# Nanobody substitutions against a Lactobacillus helix-turn-helix protein

The binder covers a mostly helical surface, where hydrophobic side chains lie among polar and charged ones, on a helix-turn-helix domain-containing protein from Lactobacillus. It is a 121-residue nanobody, whose framework supports the loops CDR1, CDR2 and CDR3. All structures here are modeled, so read every binding effect as a prediction rather than a measurement.

Target sequence: MKIGQALKEERQKLGLTQEQMIKGIINKGHYSKIERGLESTSIDTLFRILLKHHIDISDFFNKVKDN

Starting nanobody: QVQLVESGGGSVQAGGSLRLSCAASGVIDRLLFMGWFRQAPGKQREFVAAIIWSSGRTYYADSVKGRFTITRDNAKNTMYLQMDSLKPEDTAVYYCNAIERDSSGNYRDYWGQGTQVTVSS

In silico complex, binder last:
């Protein structure tokens, strides 16, 4: 799956709003576009989101790269 | 393909230091990050430290901030973890991890074999 969809799935699994997902990292408008696949995100921003919410980085990227 | 080789684990008394190394070999001009994870018996694998390969920016778990320092040598494709002020709770198998992006835009996840760190009180 694409990064934006994977982020949305992790956020929904945690029961978070978009604002809660990215508080202190990026603005909500930018994040909303990332989830919808309308904008890309830097690797730094992606890691900050994953680490903030204790999302396993390896498990996340395996969802993105696997067939 | 990337292969990861870890070294530098061992036994030390509390308050001591160890330095872990992880050498990456193969085609590595597309590394996204390299990092360290650890797993103690009966616990889940936890993040320790990472370095973003393009920017050099570093990240640390709260439990190791101020005690551990991650560095890299770009010329050798090698990452280091300097572990100072070690505590018994740092006892774990430490794993090197790398993620690359291939030419098709897919991500590849690589793990080292793990190296034991034992900190006795």
């Amino acid at each position: 799956m694409k990064i934006g969809q994977a982020l949305k799935e992790e956020r929904q699994k945690l029961g978070l709003t978009q604002e809660q997902m990215i508080k202190g990292i990026i603005n909500k408008g930018h994040y909303s576009k990332i989830e919808r696949g309308l904008e890309s995100t830097s690797i730094d921003t992606l890691f900050r989101i994953l680490l903030k919410h204790h999302i396993d980085i390896s498990d996340f990227f395996n969802k993105v790269k696997d067939n | 393909q990337v292969q990861l080789v870890e070294s530098g684990g061992g036994s030390v008394q509390a308050g001591g230091s160890l330095r872990l190394s992880c050498a990456a070999s193969g085609v590595i001009d597309r590394l996204l990050f390299m990092g360290w994870f650890r797993q103690a018996p009966g616990k889940q694998r936890e993040f320790v430290a990472a370095i973003i390969w393009s920017s050099g920016r570093t990240y640390y778990a709260d439990s190791v901030k101020g005690r551990f320092t991650i560095t890299r040598d770009n010329a050798k494709n090698t990452m280091y973890l300097q572990m100072d002020s070690l505590k018994p709770e740092d006892t774990a198998v430490y794993y090197c991890n790398a993620i690359e992006r291939d030419s098709s835009g897919n991500y590849r996840d690589y793990w080292g074999q793990g190296t034991q760190v034992t900190v006795s009180s």

Numbering is sequential along each chain, with no antibody scheme applied. Each mutant is made from and compared with the current lead, initially the starting nanobody.

## Asp109Gln

Which tag fits the predicted binding of Asp109Gln: better, worse or tie?

Result: Better. In CDR3, Asp109 hydrogen-bonds to target Ser58. Glutamine packs against that serine, bonds to its backbone and adds a hydrogen bond to target Asn62, probably because its longer side chain can donate as well as accept. This mutant becomes the current lead.

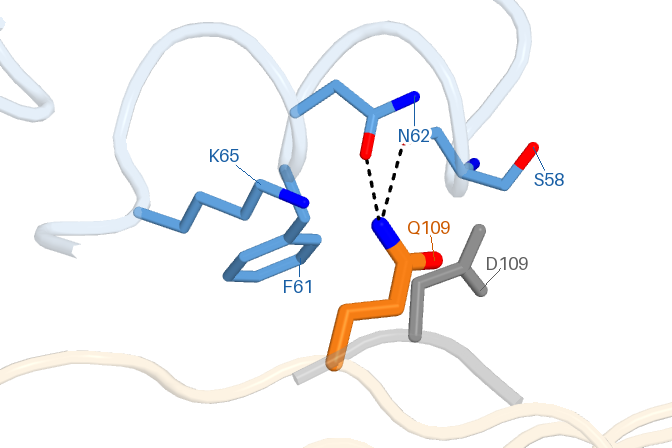
Asp109Gln, with the old side chain gray, the new one orange, and target Ser58, Phe61, Asn62 and Lys65 blue. In every panel, a dashed line is a polar contact in that particular model; a bond that most other predictions lack is treated as absent in the text.

## Phe33Leu

If the current lead acquires Phe33Leu, which way does predicted binding move?

Result: Downward, most likely. Phe33 in CDR1 rests against target Ile43, Phe47, Ile57 and Phe61, whereas leucine keeps only Ile43 and Phe47. A broad ring seems better able to span this hydrophobic patch. The lead keeps Phe33.

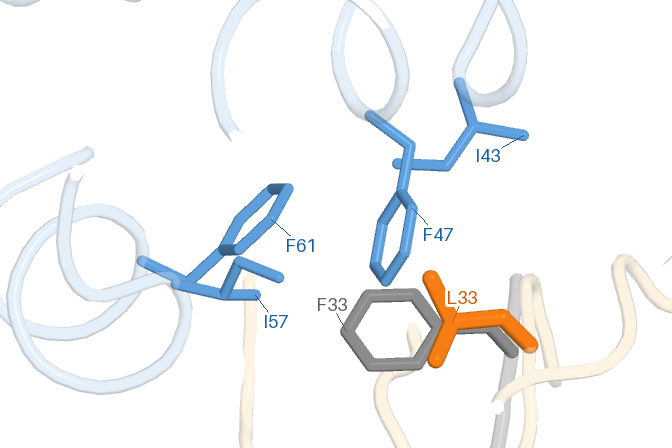
Phe33Leu beside target Ile43, Phe47, Ile57 and Phe61.

## Tyr59Leu

In which direction is Tyr59Leu predicted to shift affinity?

Result: Sharply downward. Tyr59 in CDR2 hydrogen-bonds to target Asp44 and lies against target Phe47, Arg48 and Leu51. Leucine retains only the Leu51 contact, which suggests that hydroxyl and ring both contribute. The lead is unchanged.

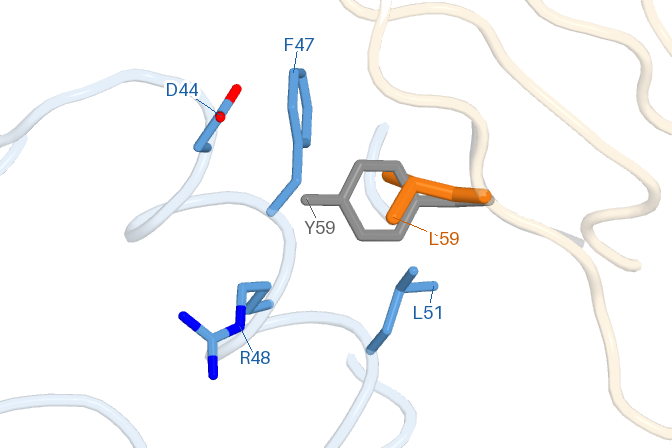
Tyr59Leu beside target Asp44, Phe47, Arg48 and Leu51.

## Tyr107Gly

Is Tyr107Gly expected to outcompete the current lead?

Result: No, it plausibly loses by a wide margin. Tyr107 in CDR3 covers target Ile3, Phe61 and Val64, while glycine merely grazes Val64. Lost hydrophobic packing is the likely cause, and Tyr107 stays.

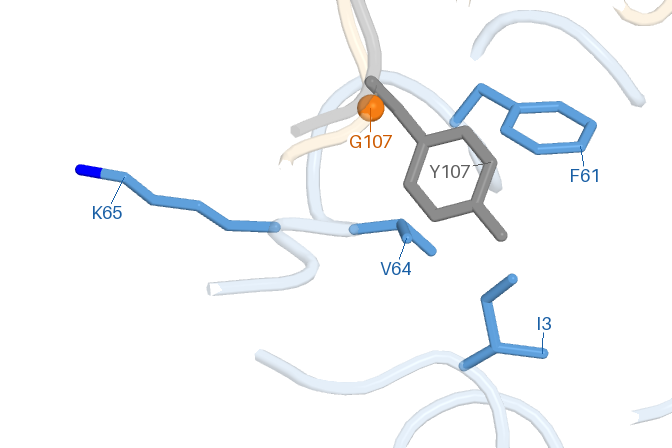
Tyr107Gly beside target Ile3, Phe61, Val64 and Lys65.

## Ser55Asn/Tyr107Asp

Does Ser55Asn/Tyr107Asp improve modeled binding?

Result: No, it is a large regression. In the lead, CDR2's Ser55 brushes target Asp44, and Tyr107 covers its hydrophobic patch. The mutant cannot be placed reliably on the target, so its contacts are unknown. Aspartate should suit that patch poorly, though the substitutions are not separated here. Neither is kept.

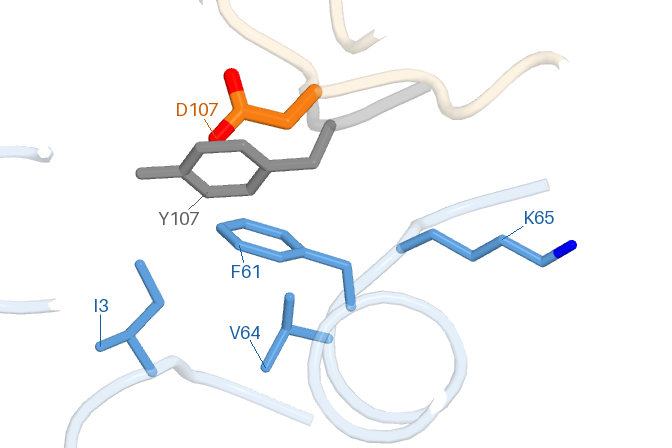
Tyr107Asp, with the mutant laid onto the earlier design's pose, near target Ile3, Phe61, Val64 and Lys65.

## Phe33Ala/Gln109Asp

Is Phe33Ala/Gln109Asp predicted to bind less or more avidly than the current lead?

Result: Far less avidly. Ala33 reaches only target Phe47, and Asp109 gives up the hydrogen bonds to target Ser58 and Asn62. Binder Arg57 also comes near the like-charged target Arg48. Any of these changes may contribute, and the lead stands.

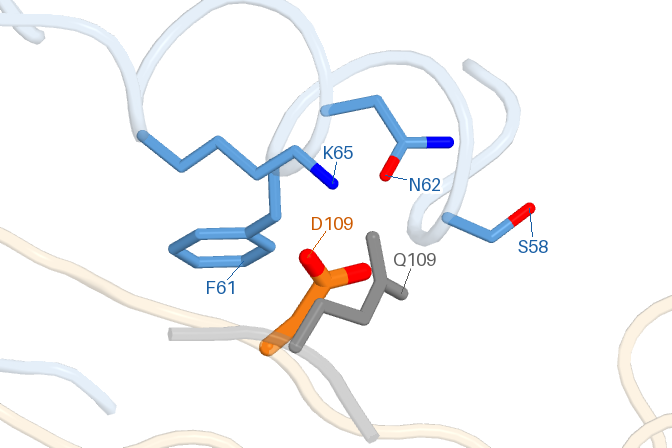
Gln109Asp beside target Ser58, Phe61, Asn62 and Lys65.

## Leu32Ser

Should the computed binding of Leu32Ser be tagged better, worse or tie?

Result: Worse. Leu32 in CDR1 only skims target Ile43, and serine actually packs against it, so the local contacts do not explain the decline. Binder Gln109 loses its packing against target Ser58, hinting at an indirect effect. Leu32 stays.

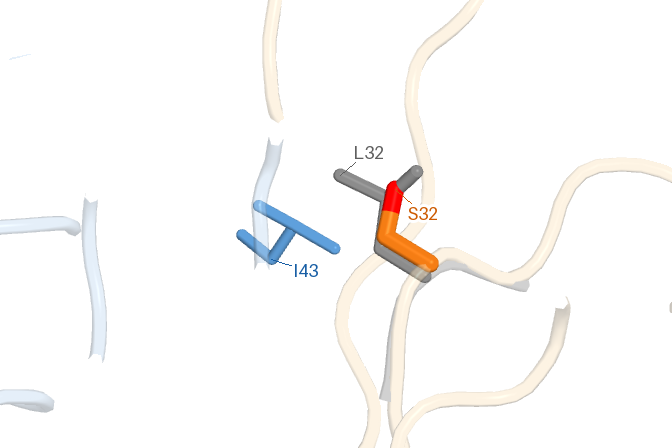
Leu32Ser beside target Ile43.

## Arg57Asn/Asn106Arg

Suppose the current lead takes on Arg57Asn/Asn106Arg: where does predicted binding go?

Result: Upward, most likely. In CDR2, Asn57 preserves arginine's packing against target Asp44 and adds a hydrogen bond to it. In CDR3, Arg106 settles against target Asp66, which asparagine hardly reaches. An amide donor and a positive charge each suit an acidic partner, so either could be responsible. Both enter the lead.

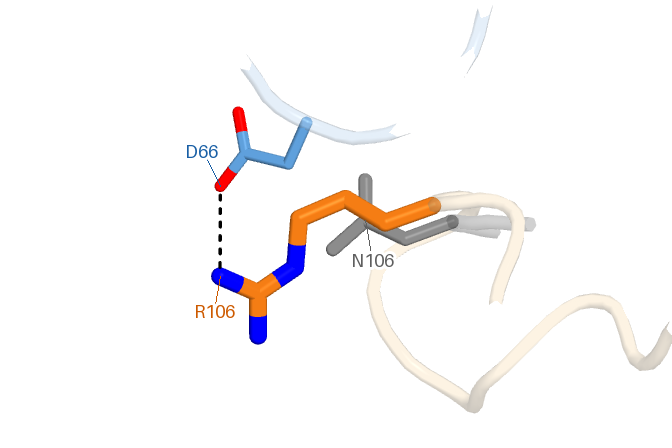
Asn106Arg beside target Asp66.

## Tyr59Gly/Tyr107Lys

Which way is Tyr59Gly/Tyr107Lys expected to shift affinity?

Result: Steeply downward. The mutant lacks the tyrosine that bonds to target Asp44 and the one that covers target Ile3, Phe61 and Val64. No trustworthy bound arrangement emerges, so new contacts cannot be assigned, but the outcome agrees with the single substitutions at these positions. The lead keeps both tyrosines.

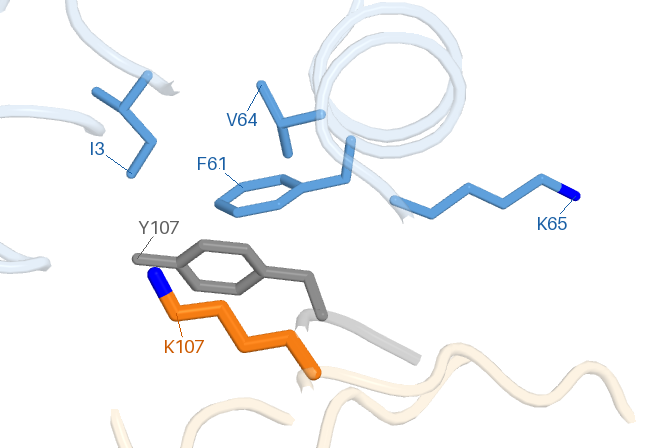
Tyr107Lys, with the mutant laid onto the earlier design's pose, near target Ile3, Phe61, Val64 and Lys65.

## Ala50Trp/Tyr59Val

Would Ala50Trp/Tyr59Val beat the current lead in a modeled contest for the target?

Result: No, it would plausibly lose heavily. In the lead's CDR2, Ala50 sits against target Phe47, which Tyr59 also touches. The mutant's placement is too uncertain to read contacts from. Tryptophan may crowd the site, but valine cannot supply tyrosine's ring or hydroxyl, and that alone might explain the loss. Neither substitution is kept.

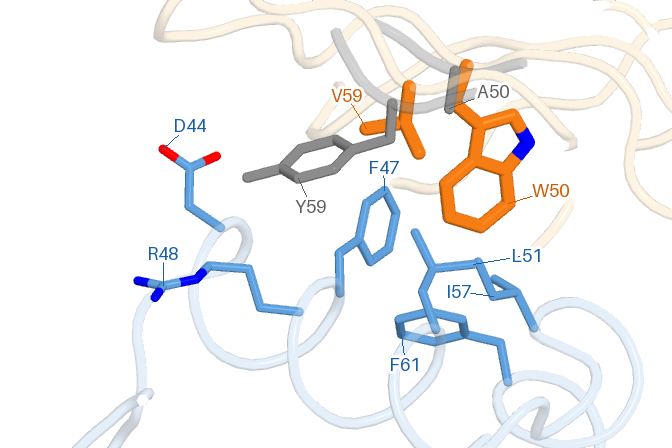
Ala50Trp/Tyr59Val beside target Asp44, Phe47, Arg48, Leu51, Ile57 and Phe61.

## Ile99Leu

Does Ile99Leu represent an improvement in predicted binding?

Result: Yes, an improvement. Either side chain at this CDR3 position packs against target Phe61, so the contacts offer no explanation. Leucine's different branching may simply fit the ring more comfortably. Leu99 joins the lead.

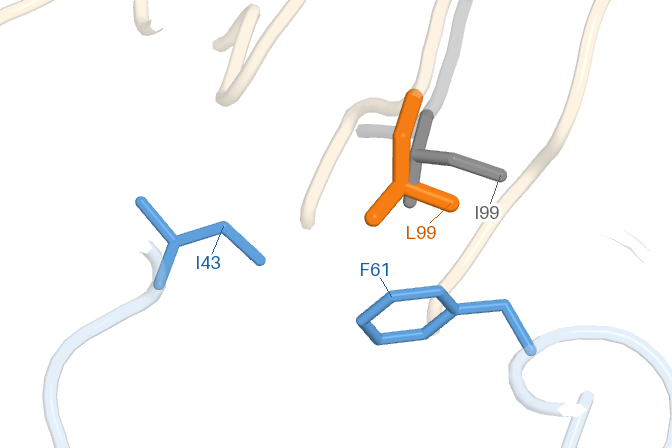
Ile99Leu beside target Ile43 and Phe61.

## Phe33Tyr/Trp53Ser

Is Phe33Tyr/Trp53Ser expected to hold the target less or more avidly than the current lead?

Result: More avidly. In this lead, Phe33 contacts target Phe47, Ile57 and Phe61; tyrosine keeps these and also reaches Ile43. Position 53 in CDR2 makes no consistent target contact before or after. The wider packing is suggestive, but an indirect effect of Ser53 cannot be excluded. Both are carried forward.

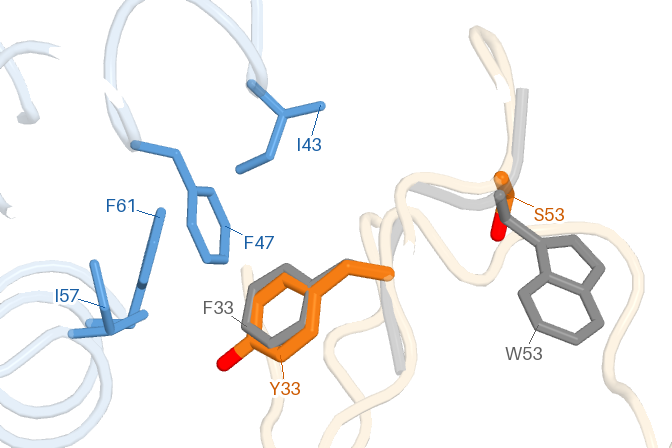
Phe33Tyr/Trp53Ser with target Ile43, Phe47, Ile57 and Phe61.

## Ser55Arg

Better, worse or tie: how does Ser55Arg rate in predicted binding?

Result: Worse. Ser55 now hydrogen-bonds to target Asp44, while arginine finds no lasting contact despite its complementary charge, perhaps because it is too long. Binder Gln109 also loses a hydrogen bond to target Ser58. Ser55 stays.

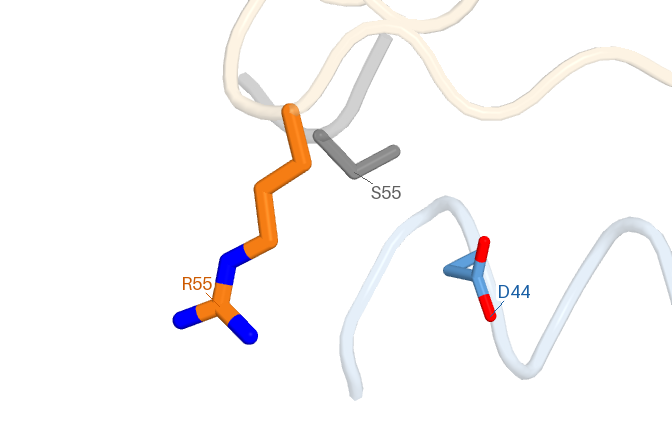
Ser55Arg beside target Asp44.

## Tyr107Asn/Gln109Tyr

If Tyr107Asn/Gln109Tyr is added to the current lead, how does modeled binding move?

Result: Far downward, most likely. Asn107 leaves target Ile3, Phe61 and Val64 and touches Lys65 instead. Tyr109 lies against target Phe61 and Lys65 but lacks glutamine's hydrogen bonds to Ser58 and Asn62. The new ring apparently cannot make up for these combined losses, and the lead stands.

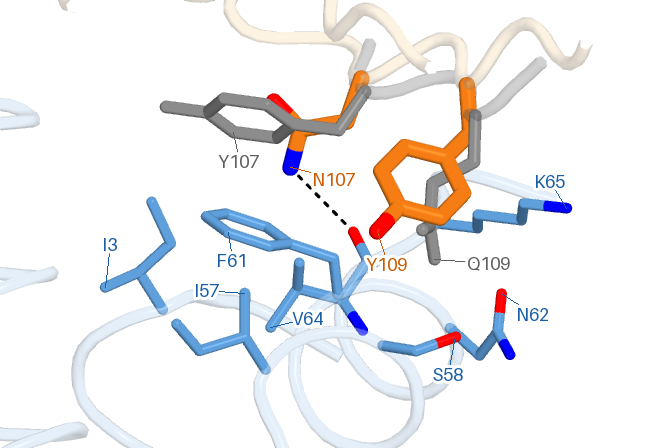
Tyr107Asn/Gln109Tyr with target Ile3, Ser58, Phe61, Asn62, Val64 and Lys65.

## Ser55Asn/Gln109Phe

In which direction does Ser55Asn/Gln109Phe push predicted affinity?

Result: Strongly downward. Asn55 preserves the hydrogen bond to target Asp44, although binder Ile52 and Asn57 stop packing against that residue. Phe109 still touches target Ser58 and Phe61, but its ring cannot reproduce the bonds to Ser58 and Asn62. Either site could contribute, and neither substitution is kept.

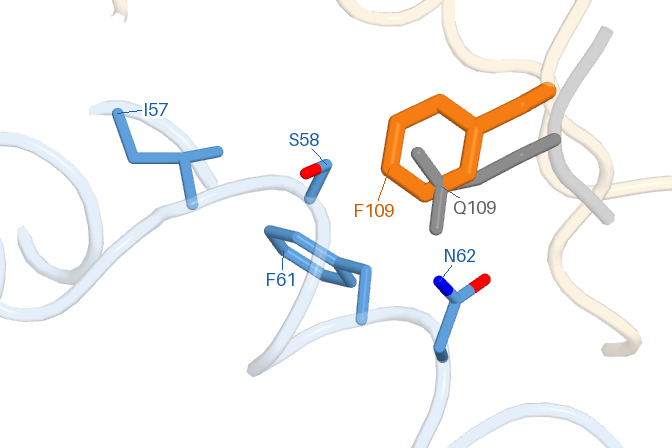
Gln109Phe beside target Ile57, Ser58, Phe61 and Asn62.

## Tyr59Leu in the Tyr33 background

With its CDR1 and CDR2 neighbors now altered, is a Tyr59Leu mutant predicted to outcompete the current lead?

Result: No, it plausibly falls far behind. Leucine touches target Phe47 and Arg48 but loses Leu51 and the hydrogen bond to Asp44. The nanobody shifts on the surface, and its Leu32 and Tyr33 lose contact with target Ile43. Hydrophobic packing by leucine again seems insufficient, and Tyr59 stays.

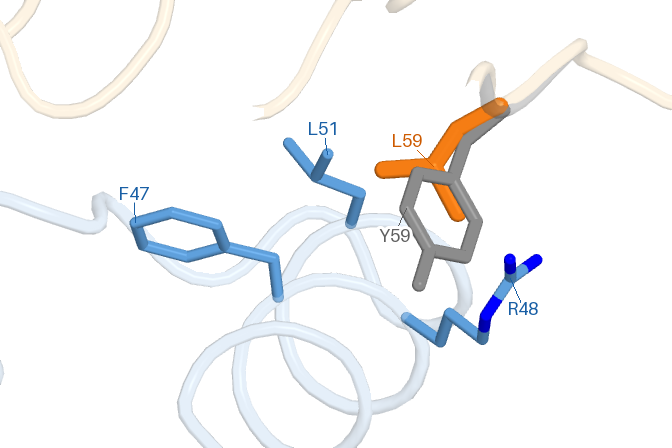
Tyr59Leu, with the old binder laid onto the new pose, near target Phe47, Arg48 and Leu51.

## The final design

The best design overall carries Phe33Tyr/Trp53Ser/Arg57Asn/Ile99Leu/Asn106Arg/Asp109Gln. Its predicted binding is far better than the starting nanobody's, and its interface is modeled with confidence.

Final nanobody: QVQLVESGGGSVQAGGSLRLSCAASGVIDRLLYMGWFRQAPGKQREFVAAIISSSGNTYYADSVKGRFTITRDNAKNTMYLQMDSLKPEDTAVYYCNALERDSSGRYRQYWGQGTQVTVSS

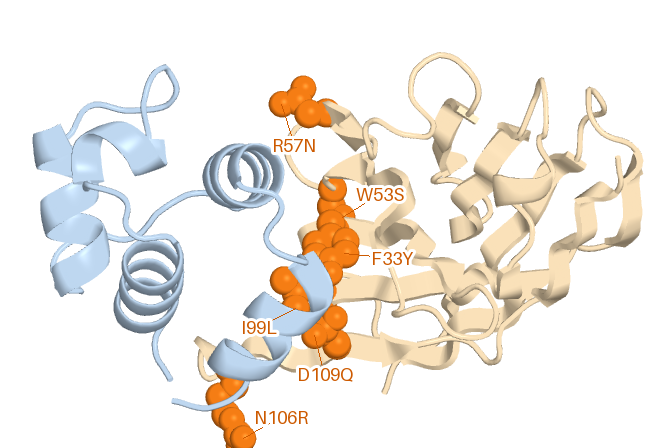
The whole final complex, with the target pale blue, the binder pale orange and side chains that differ from the start as orange spheres.

## What this target wants from a binder

The predictions favor aromatic rings over the target's hydrophobic surface. Binder Tyr33 spans target Ile43, Phe47, Ile57 and Phe61, and binder Tyr107 covers target Ile3, Phe61 and Val64. Binder Tyr59 combines packing against target Phe47, Arg48 and Leu51 with a hydrogen bond to Asp44. At binder position 99, leucine is preferred to isoleucine.

Around these rings, the models favor polar side chains of suitable reach. Binder Gln109 bonds to target Ser58 and Asn62, and binder Ser55 and Asn57 bond to target Asp44. Binder Arg106 forms a salt bridge with target Asp66 in the final model, though its benefit is not separated from that of Asn57.

The predictions argue against removing the rings at binder positions 33, 59 and 107, and against serine at 32 or arginine at 55. Replacing Gln109 with an aromatic residue or Ala50 with tryptophan also looks unfavorable, although that evidence comes only from paired substitutions.